Researcher: A tryptophan lies on a strand in the middle of an arginine-rich site. It belongs to our target, the protein component of ribonuclease P from Ilumatobacter.

The target sequence is: MIQRIHGRHAFSTLSRDGRRIRRSSLWCSWCPQPSSNATRVAYSIGRACGPAVTRNRLRRRLREIVRHLDQREPLPPGLLLIGAKPTATELTFDQLRTEIEQLLRAATSTPTST

The starting minibinder is: MSREEREEYKEELRELLAEIIARENGDEEEGADQAEFFAGLIASGNPDDAEFGFMYVYGDLTEEEKRALEEAREDSERYAELMIEFLERLLQ

How do they meet?

Modeller: Every structure and binding outcome here is a computed prediction, not a measurement. That tryptophan is target W27, and the binder's helices 2 and 3 cover it, with helix 2 extending over target F11. Acidic binder residues face target R8, R20, R22 and R47. Each round is compared with the template, the best design so far.

Researcher: Round 1 makes E12R and E24D in helix 1. What happens?

Modeller: Binder E12 has no lasting target contact, while E24 forms a salt bridge with target R47. The design ranks better and becomes the template. D24 still rests against R47, but trades the bridge for a backbone hydrogen bond with target R55. The shorter acid may fit this spot more easily, though R12, which stays off the target, could also contribute.

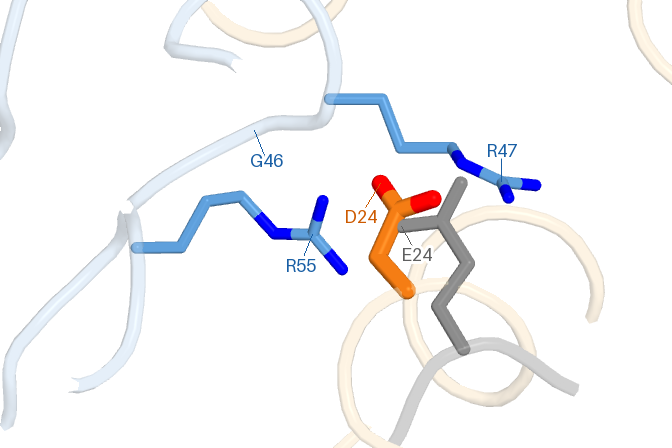
E24D is shown with target G46, R47 and R55, the old side chain in gray, the new one in orange and the target residues in blue. Throughout, dashed lines are the polar contacts of just the one model drawn; only those that persist from model to model count as bonds in the text.

Researcher: What about D24L with F52W in round 2?

Modeller: D24 meets target R47 and R55, and F52, in helix 3, lies against target R20, R22 and W27. The pair comes out far behind in the prediction. Both replacements keep those partners, and L24 adds target G46, so the contacts don't explain it. Losing an acid among arginines, or crowding in a larger ring, may be costly.

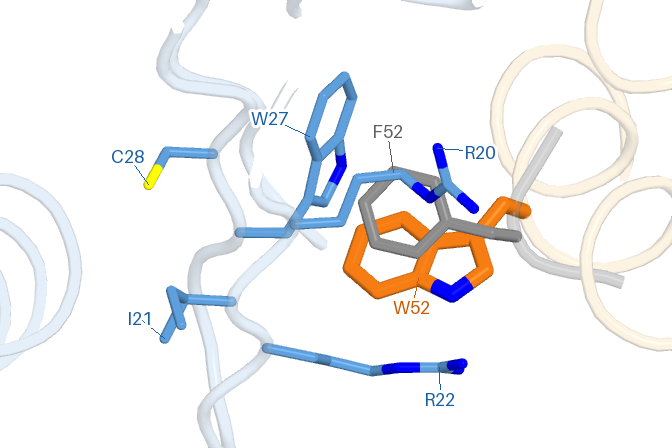
F52W is shown with target R20, R22 and W27.

Researcher: Round 3 combines E36Q, F37S and F38Y in helix 2 with F52L.

Modeller: E36 touches target R8 and S12, F37 nestles among target F11, L14, S15, W27, S29 and L81, and F38 and F52 both meet W27. This ranks far worse, and the binder cannot be placed reliably. A small, polar serine probably leaves F37's largely hydrophobic pocket unfilled, but that change isn't isolated.

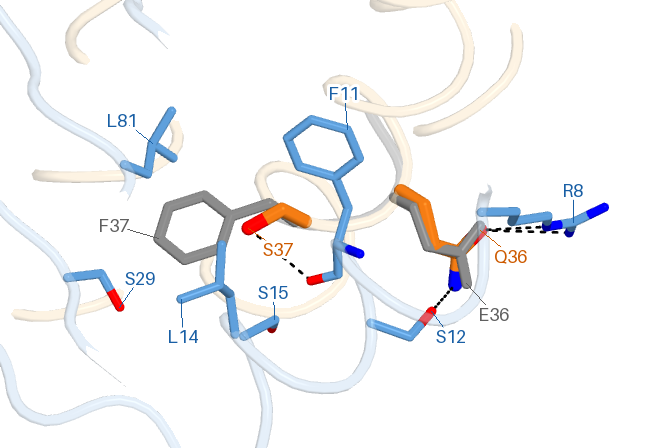
F37S and E36Q appear beside target R8, F11, S12, L14 and L81.

Researcher: And L17A with D24E in round 4?

Modeller: L17, in helix 1, doesn't engage the target, and D24 contacts target R47 and R55. The changes are predicted to be very harmful. E24 only grazes R47, and hydrogen bonds from binder N25 to target R59 and from binder D33 to target G7 disappear. Trimming L17 may loosen the binder's own fold, on top of any cost from the longer acid.

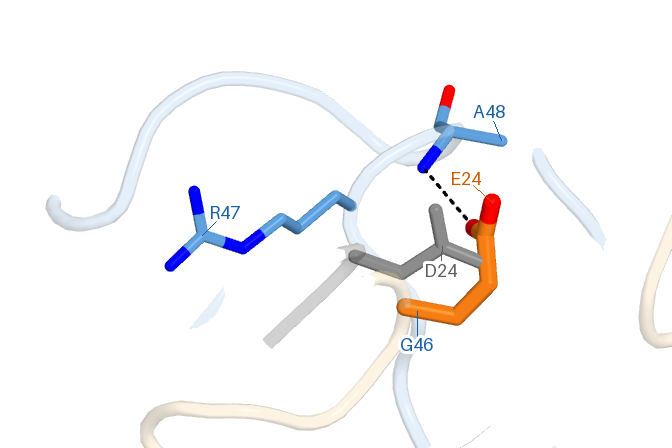
D24E is shown near target G46, R47 and A48, with the old binder laid onto the new pose.

Researcher: Round 5 puts D49W and E51Q into helix 3.

Modeller: D49 forms a salt bridge with target R20, and E51 brushes target R22. The design ranks worse. W49 lies against target R20, R22 and W27, Q51 has no stable partner, and the binder shifts, losing hydrogen bonds to target G7, R55 and R59. Added aromatic surface seems a poor exchange for acids facing arginines.

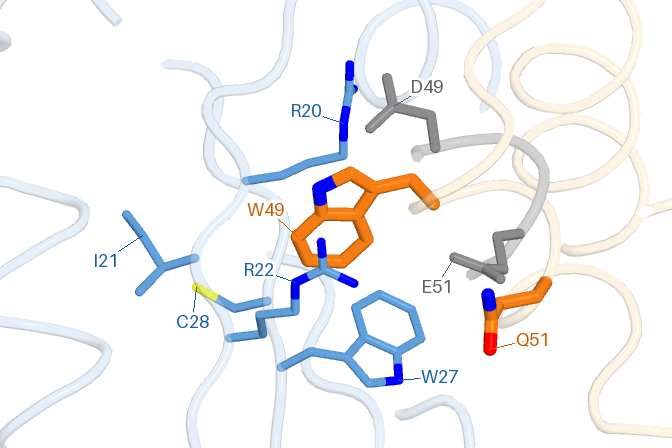
D49W and E51Q are shown near target R20, R22 and W27, with the old binder laid onto the new pose.

Researcher: How do D24E and D49S fare in round 6?

Modeller: D24 sits by target R47 and R55, and D49 pairs with target R20. The result falls far behind in the prediction. Yet E24 keeps its backbone bond and adds a salt bridge to R47, while S49 hydrogen-bonds to R20. The lost charge at position 49 is a plausible cause, consistent with round 5, though the longer E24 may share the blame.

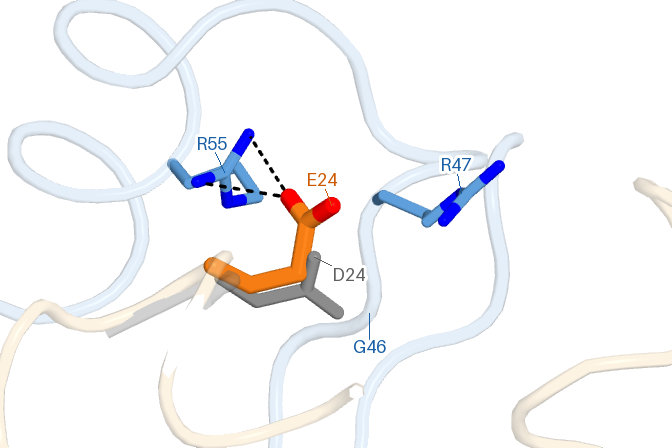
D24E appears with target G46, R47 and R55.

Researcher: Round 7 brings G31A, Y56R, A80I and E85R.

Modeller: Y56, in helix 3, leans on target G46. Binder G31 in helix 2, and A80 and E85 in helix 5, have no lasting target contacts. This comes out ahead in the prediction, and all four changes enter the template. R56 hydrogen-bonds to target S44, which binder Q34 releases. Arginine's long, polar side chain may suit that hydroxyl, but the other changes, still off the interface, could help by stabilizing the fold.

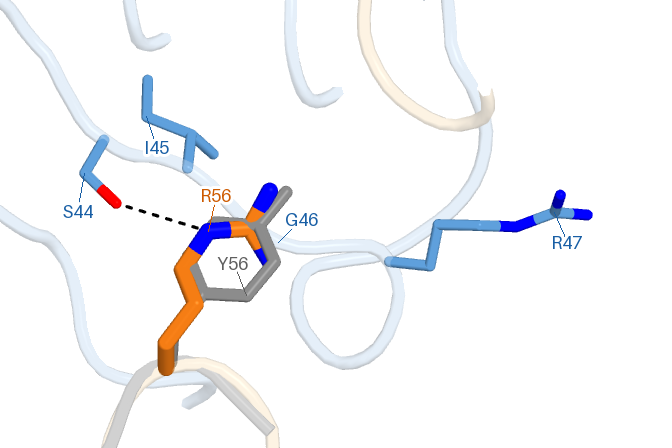
Y56R is shown with target S44, I45, G46 and R47.

Researcher: What do R56A and D60L do in round 8?

Modeller: R56 hydrogen-bonds to target S44, and D60, also in helix 3, to the backbone of target A48. The design ranks far worse than the new template. A56 loses touch with the target, while L60 rests against target R47 and A48. Nonpolar contact apparently fails to replace those hydrogen bonds.

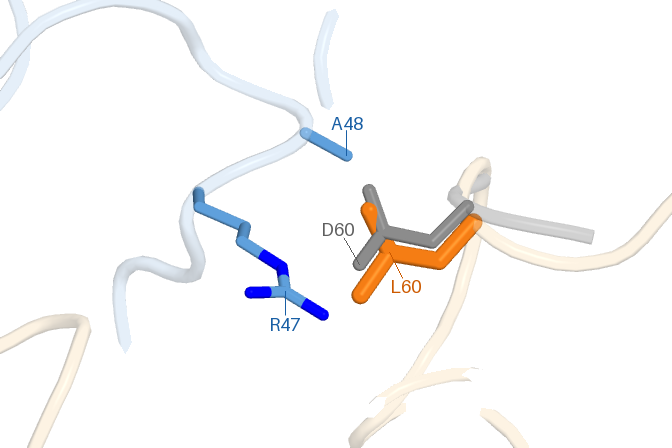
D60L appears beside target R47 and A48.

Researcher: Round 9 tries F38V and F52L.

Modeller: Both rings touch target W27, and F52 also meets target R20 and R22. The pair is predicted to be harmful. V38 no longer reaches the target, and L52 keeps R22 and W27 but loses R20. Smaller aliphatic side chains probably cover this broad patch less well than flat rings.

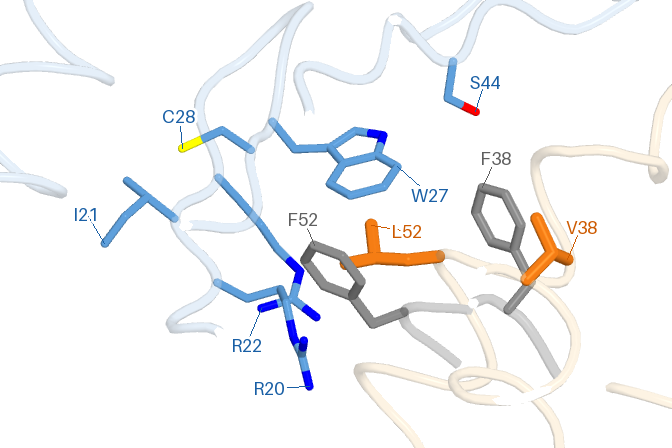
F52L and F38V are shown with target R20, R22, W27 and S44.

Researcher: And round 10, D33Q with F52Q?

Modeller: D33, in helix 2, hydrogen-bonds to the backbone of target G7 and R8 and touches target F11. F52 covers the patch around target W27. This ranks far worse. Q33 loses the bond to R8, Q52 loses target R22, and binder M55 leaves R22 and W27. Aspartate may suit the exposed backbone amides where the target helix begins, though the missing ring could matter too.

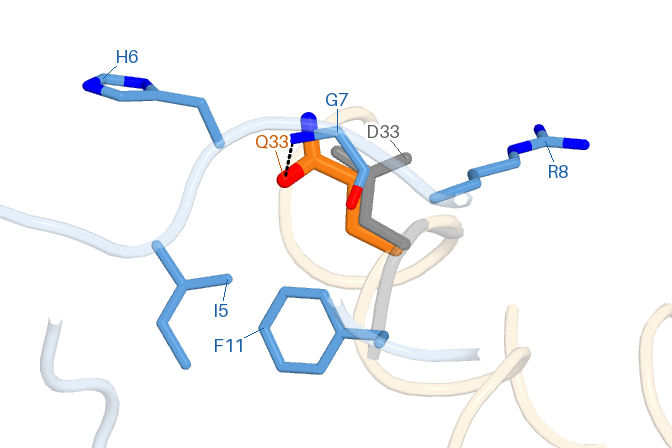
D33Q is shown with target G7, R8 and F11.

Researcher: Round 11 makes D33G, S44Q, R56V and I80L.

Modeller: D33 bonds to target G7 and R8, and R56 to target S44. The binder's own S44, in a loop, and I80 have no stable target partners. The design lands far behind in the prediction. Q44 gains a hydrogen bond to the backbone of target S15 and L80 stays clear, but G33 and V56 only skim the target. The lost bonds likely outweigh the new one.

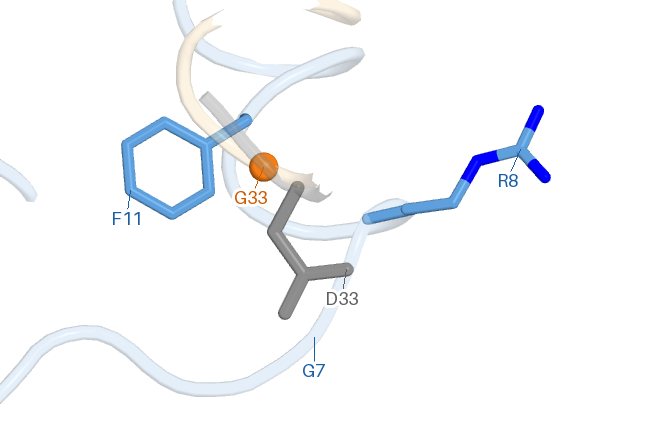
D33G appears beside target G7, R8 and F11.

Researcher: What of M55L, R56E, Y58L and D60A, all in helix 3, in round 12?

Modeller: M55 lies against target R22 and W27, R56 and D60 bond to target S44 and A48 respectively, and Y58 is off the interface. The set is predicted to be very harmful. Of the new residues, only E56 holds a contact, with target K85. The helix seems to lose much of its grip, with no single change identifiable as the cause.

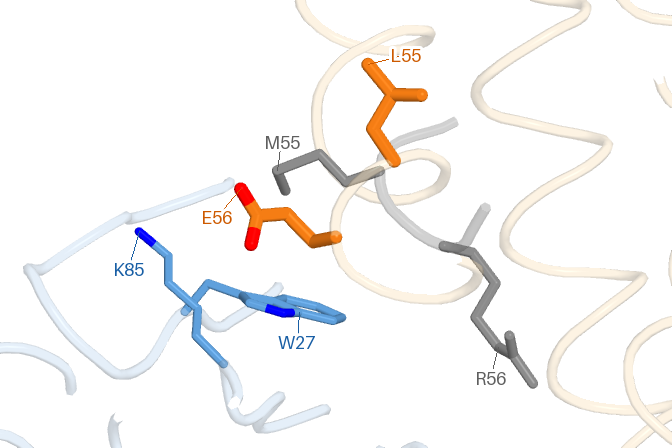
R56E and M55L are shown near target W27 and K85, with the old binder laid onto the new pose.

Researcher: Round 13 pairs G59Y with D60S.

Modeller: G59, in helix 3, brushes target A48, and D60 bonds to that residue's backbone. The design ranks about the same, so the template stays. Y59 rests on target K85 and P86, while S60 just grazes A48. Either D60's bond is dispensable, or new contacts offset it, including salt bridges from binder D24 and D27 to target R47 and R4.

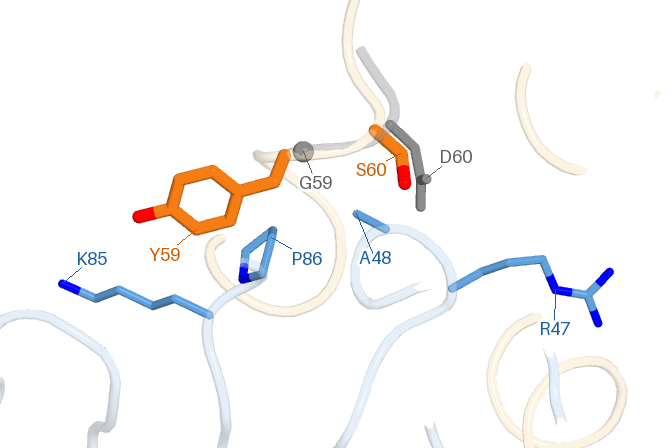
G59Y and D60S appear with target R47, A48, K85 and P86.

Researcher: How about E36R and R56Y in round 14?

Modeller: E36 touches target R8 and S12, and R56 bonds to target S44. This comes out far behind in the prediction. R36 puts a positive charge beside R8, and binder D33 loses its bonds to the target backbone nearby. Repulsion is a likely cause, although Y56 also gives up the S44 bond as it returns to target G46.

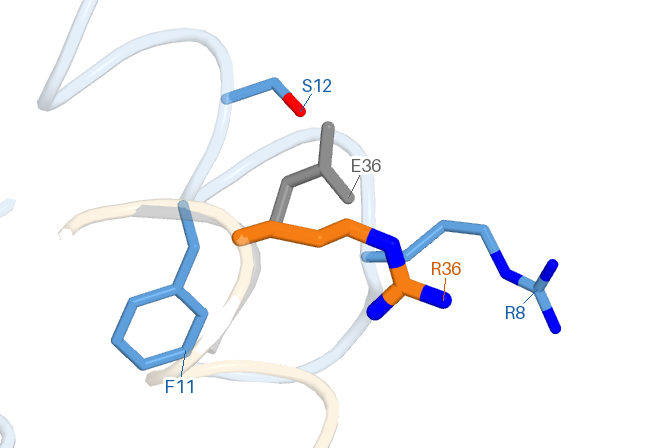
E36R is shown with target R8, F11 and S12.

Researcher: Round 15 is D33A with F52G.

Modeller: D33 bonds to target G7 and R8, and F52 spans target R20, R22 and W27. The design ranks worse. A33 keeps its neighbours without the hydrogen bonds, and G52 scarcely reaches R20. Both losses plausibly matter, but the contacts don't clearly explain why this costs less than the glutamines of round 10.

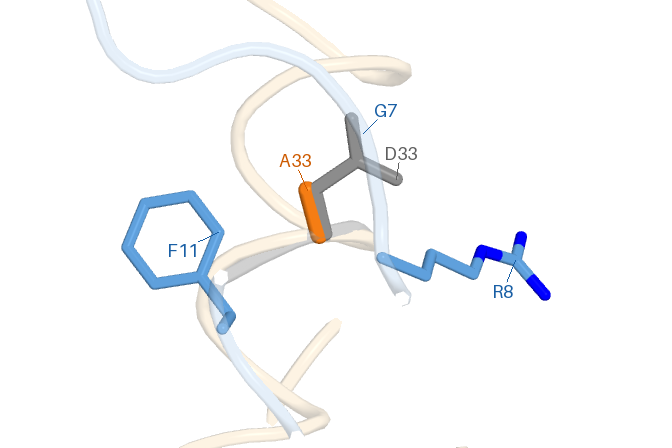
D33A appears with target G7, R8 and F11.

Researcher: Round 16 alters helix 2 with Q34H, E36K, F37I and L41F.

Modeller: Q34 touches target F11 and bonds to the backbone of target Y43. E36 meets target R8 and S12, F37 fills the pocket beside F11, and L41 lies on target S15 and R20. The changes are predicted to be very harmful, and no trustworthy binding arrangement emerges. Reshaping this face while placing lysine near R8 may spoil both fit and charge.

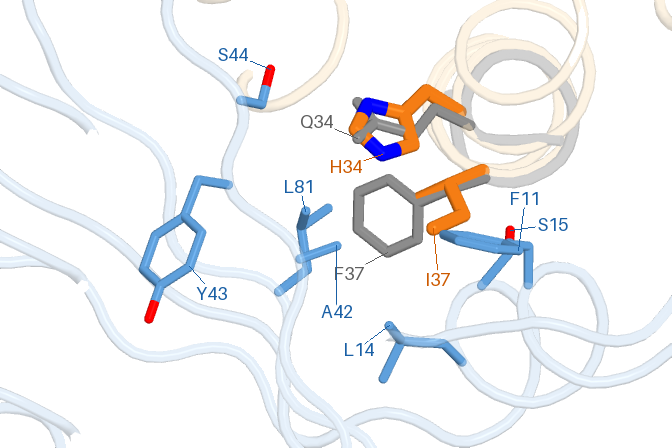
F37I and Q34H are shown with target F11, L14, S15, Y43 and L81.

Researcher: And D24W with N25W in round 17?

Modeller: D24 contacts target R47 and R55, and its helix 1 neighbour N25 hydrogen-bonds to target R59. The design ranks far worse. W24 merely brushes target R47 and A48, and W25 settles on target G46. The bonds to R55 and R59 are gone, suggesting that short polar residues suit these arginines better than bulky rings.

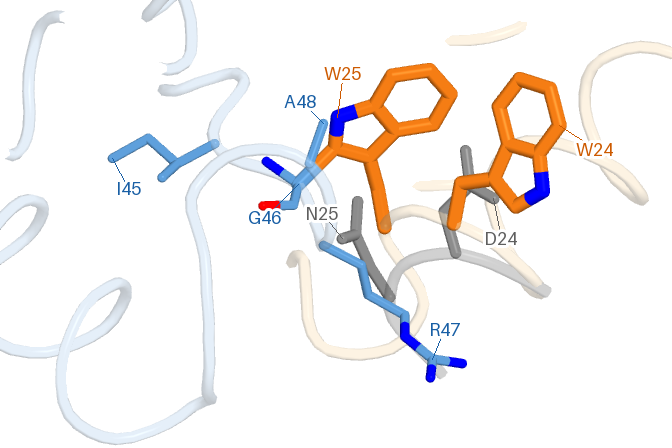
D24W and N25W are shown near target G46, R47 and A48, with the old binder laid onto the new pose.

Researcher: Which design is best overall?

Modeller: The round 7 template, carrying E12R, E24D, G31A, Y56R, A80I and E85R. It ranks far better than the start, and its interface is predicted with confidence.

Its sequence is: MSREEREEYKERLRELLAEIIARDNGDEEEAADQAEFFAGLIASGNPDDAEFGFMRVYGDLTEEEKRALEEAREDSERYIELMIRFLERLLQ

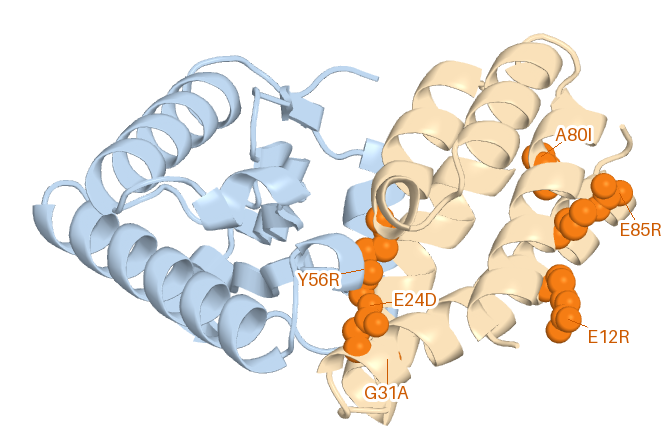
The whole final complex is shown with the target in pale blue, the binder in pale orange and the side chains that differ from the start as orange spheres.

Researcher: So what does this target want from a binder?

Modeller: The predictions favor a hydrophobic centre with a polar, mostly acidic rim, though changes always come in groups, so each residue's role is inferred. In the centre, they favor phenylalanine at binder position 37, in the pocket by target F11, and at 38 and 52 against target W27, flanked by binder L41 and M55.

At the rim, they favor aspartate at 33 for the backbone of target G7 and R8, acids at 36 and 49 near target R8 and R20, and arginine at 56 for target S44. The short, polar D24 and N25 suit target R47, R55 and R59, while binder positions 59 and 60 show some tolerance.

They disfavor shrinking the central rings, placing positive charge at 36, and trading the rim's hydrogen bonds and salt bridges for hydrophobic bulk.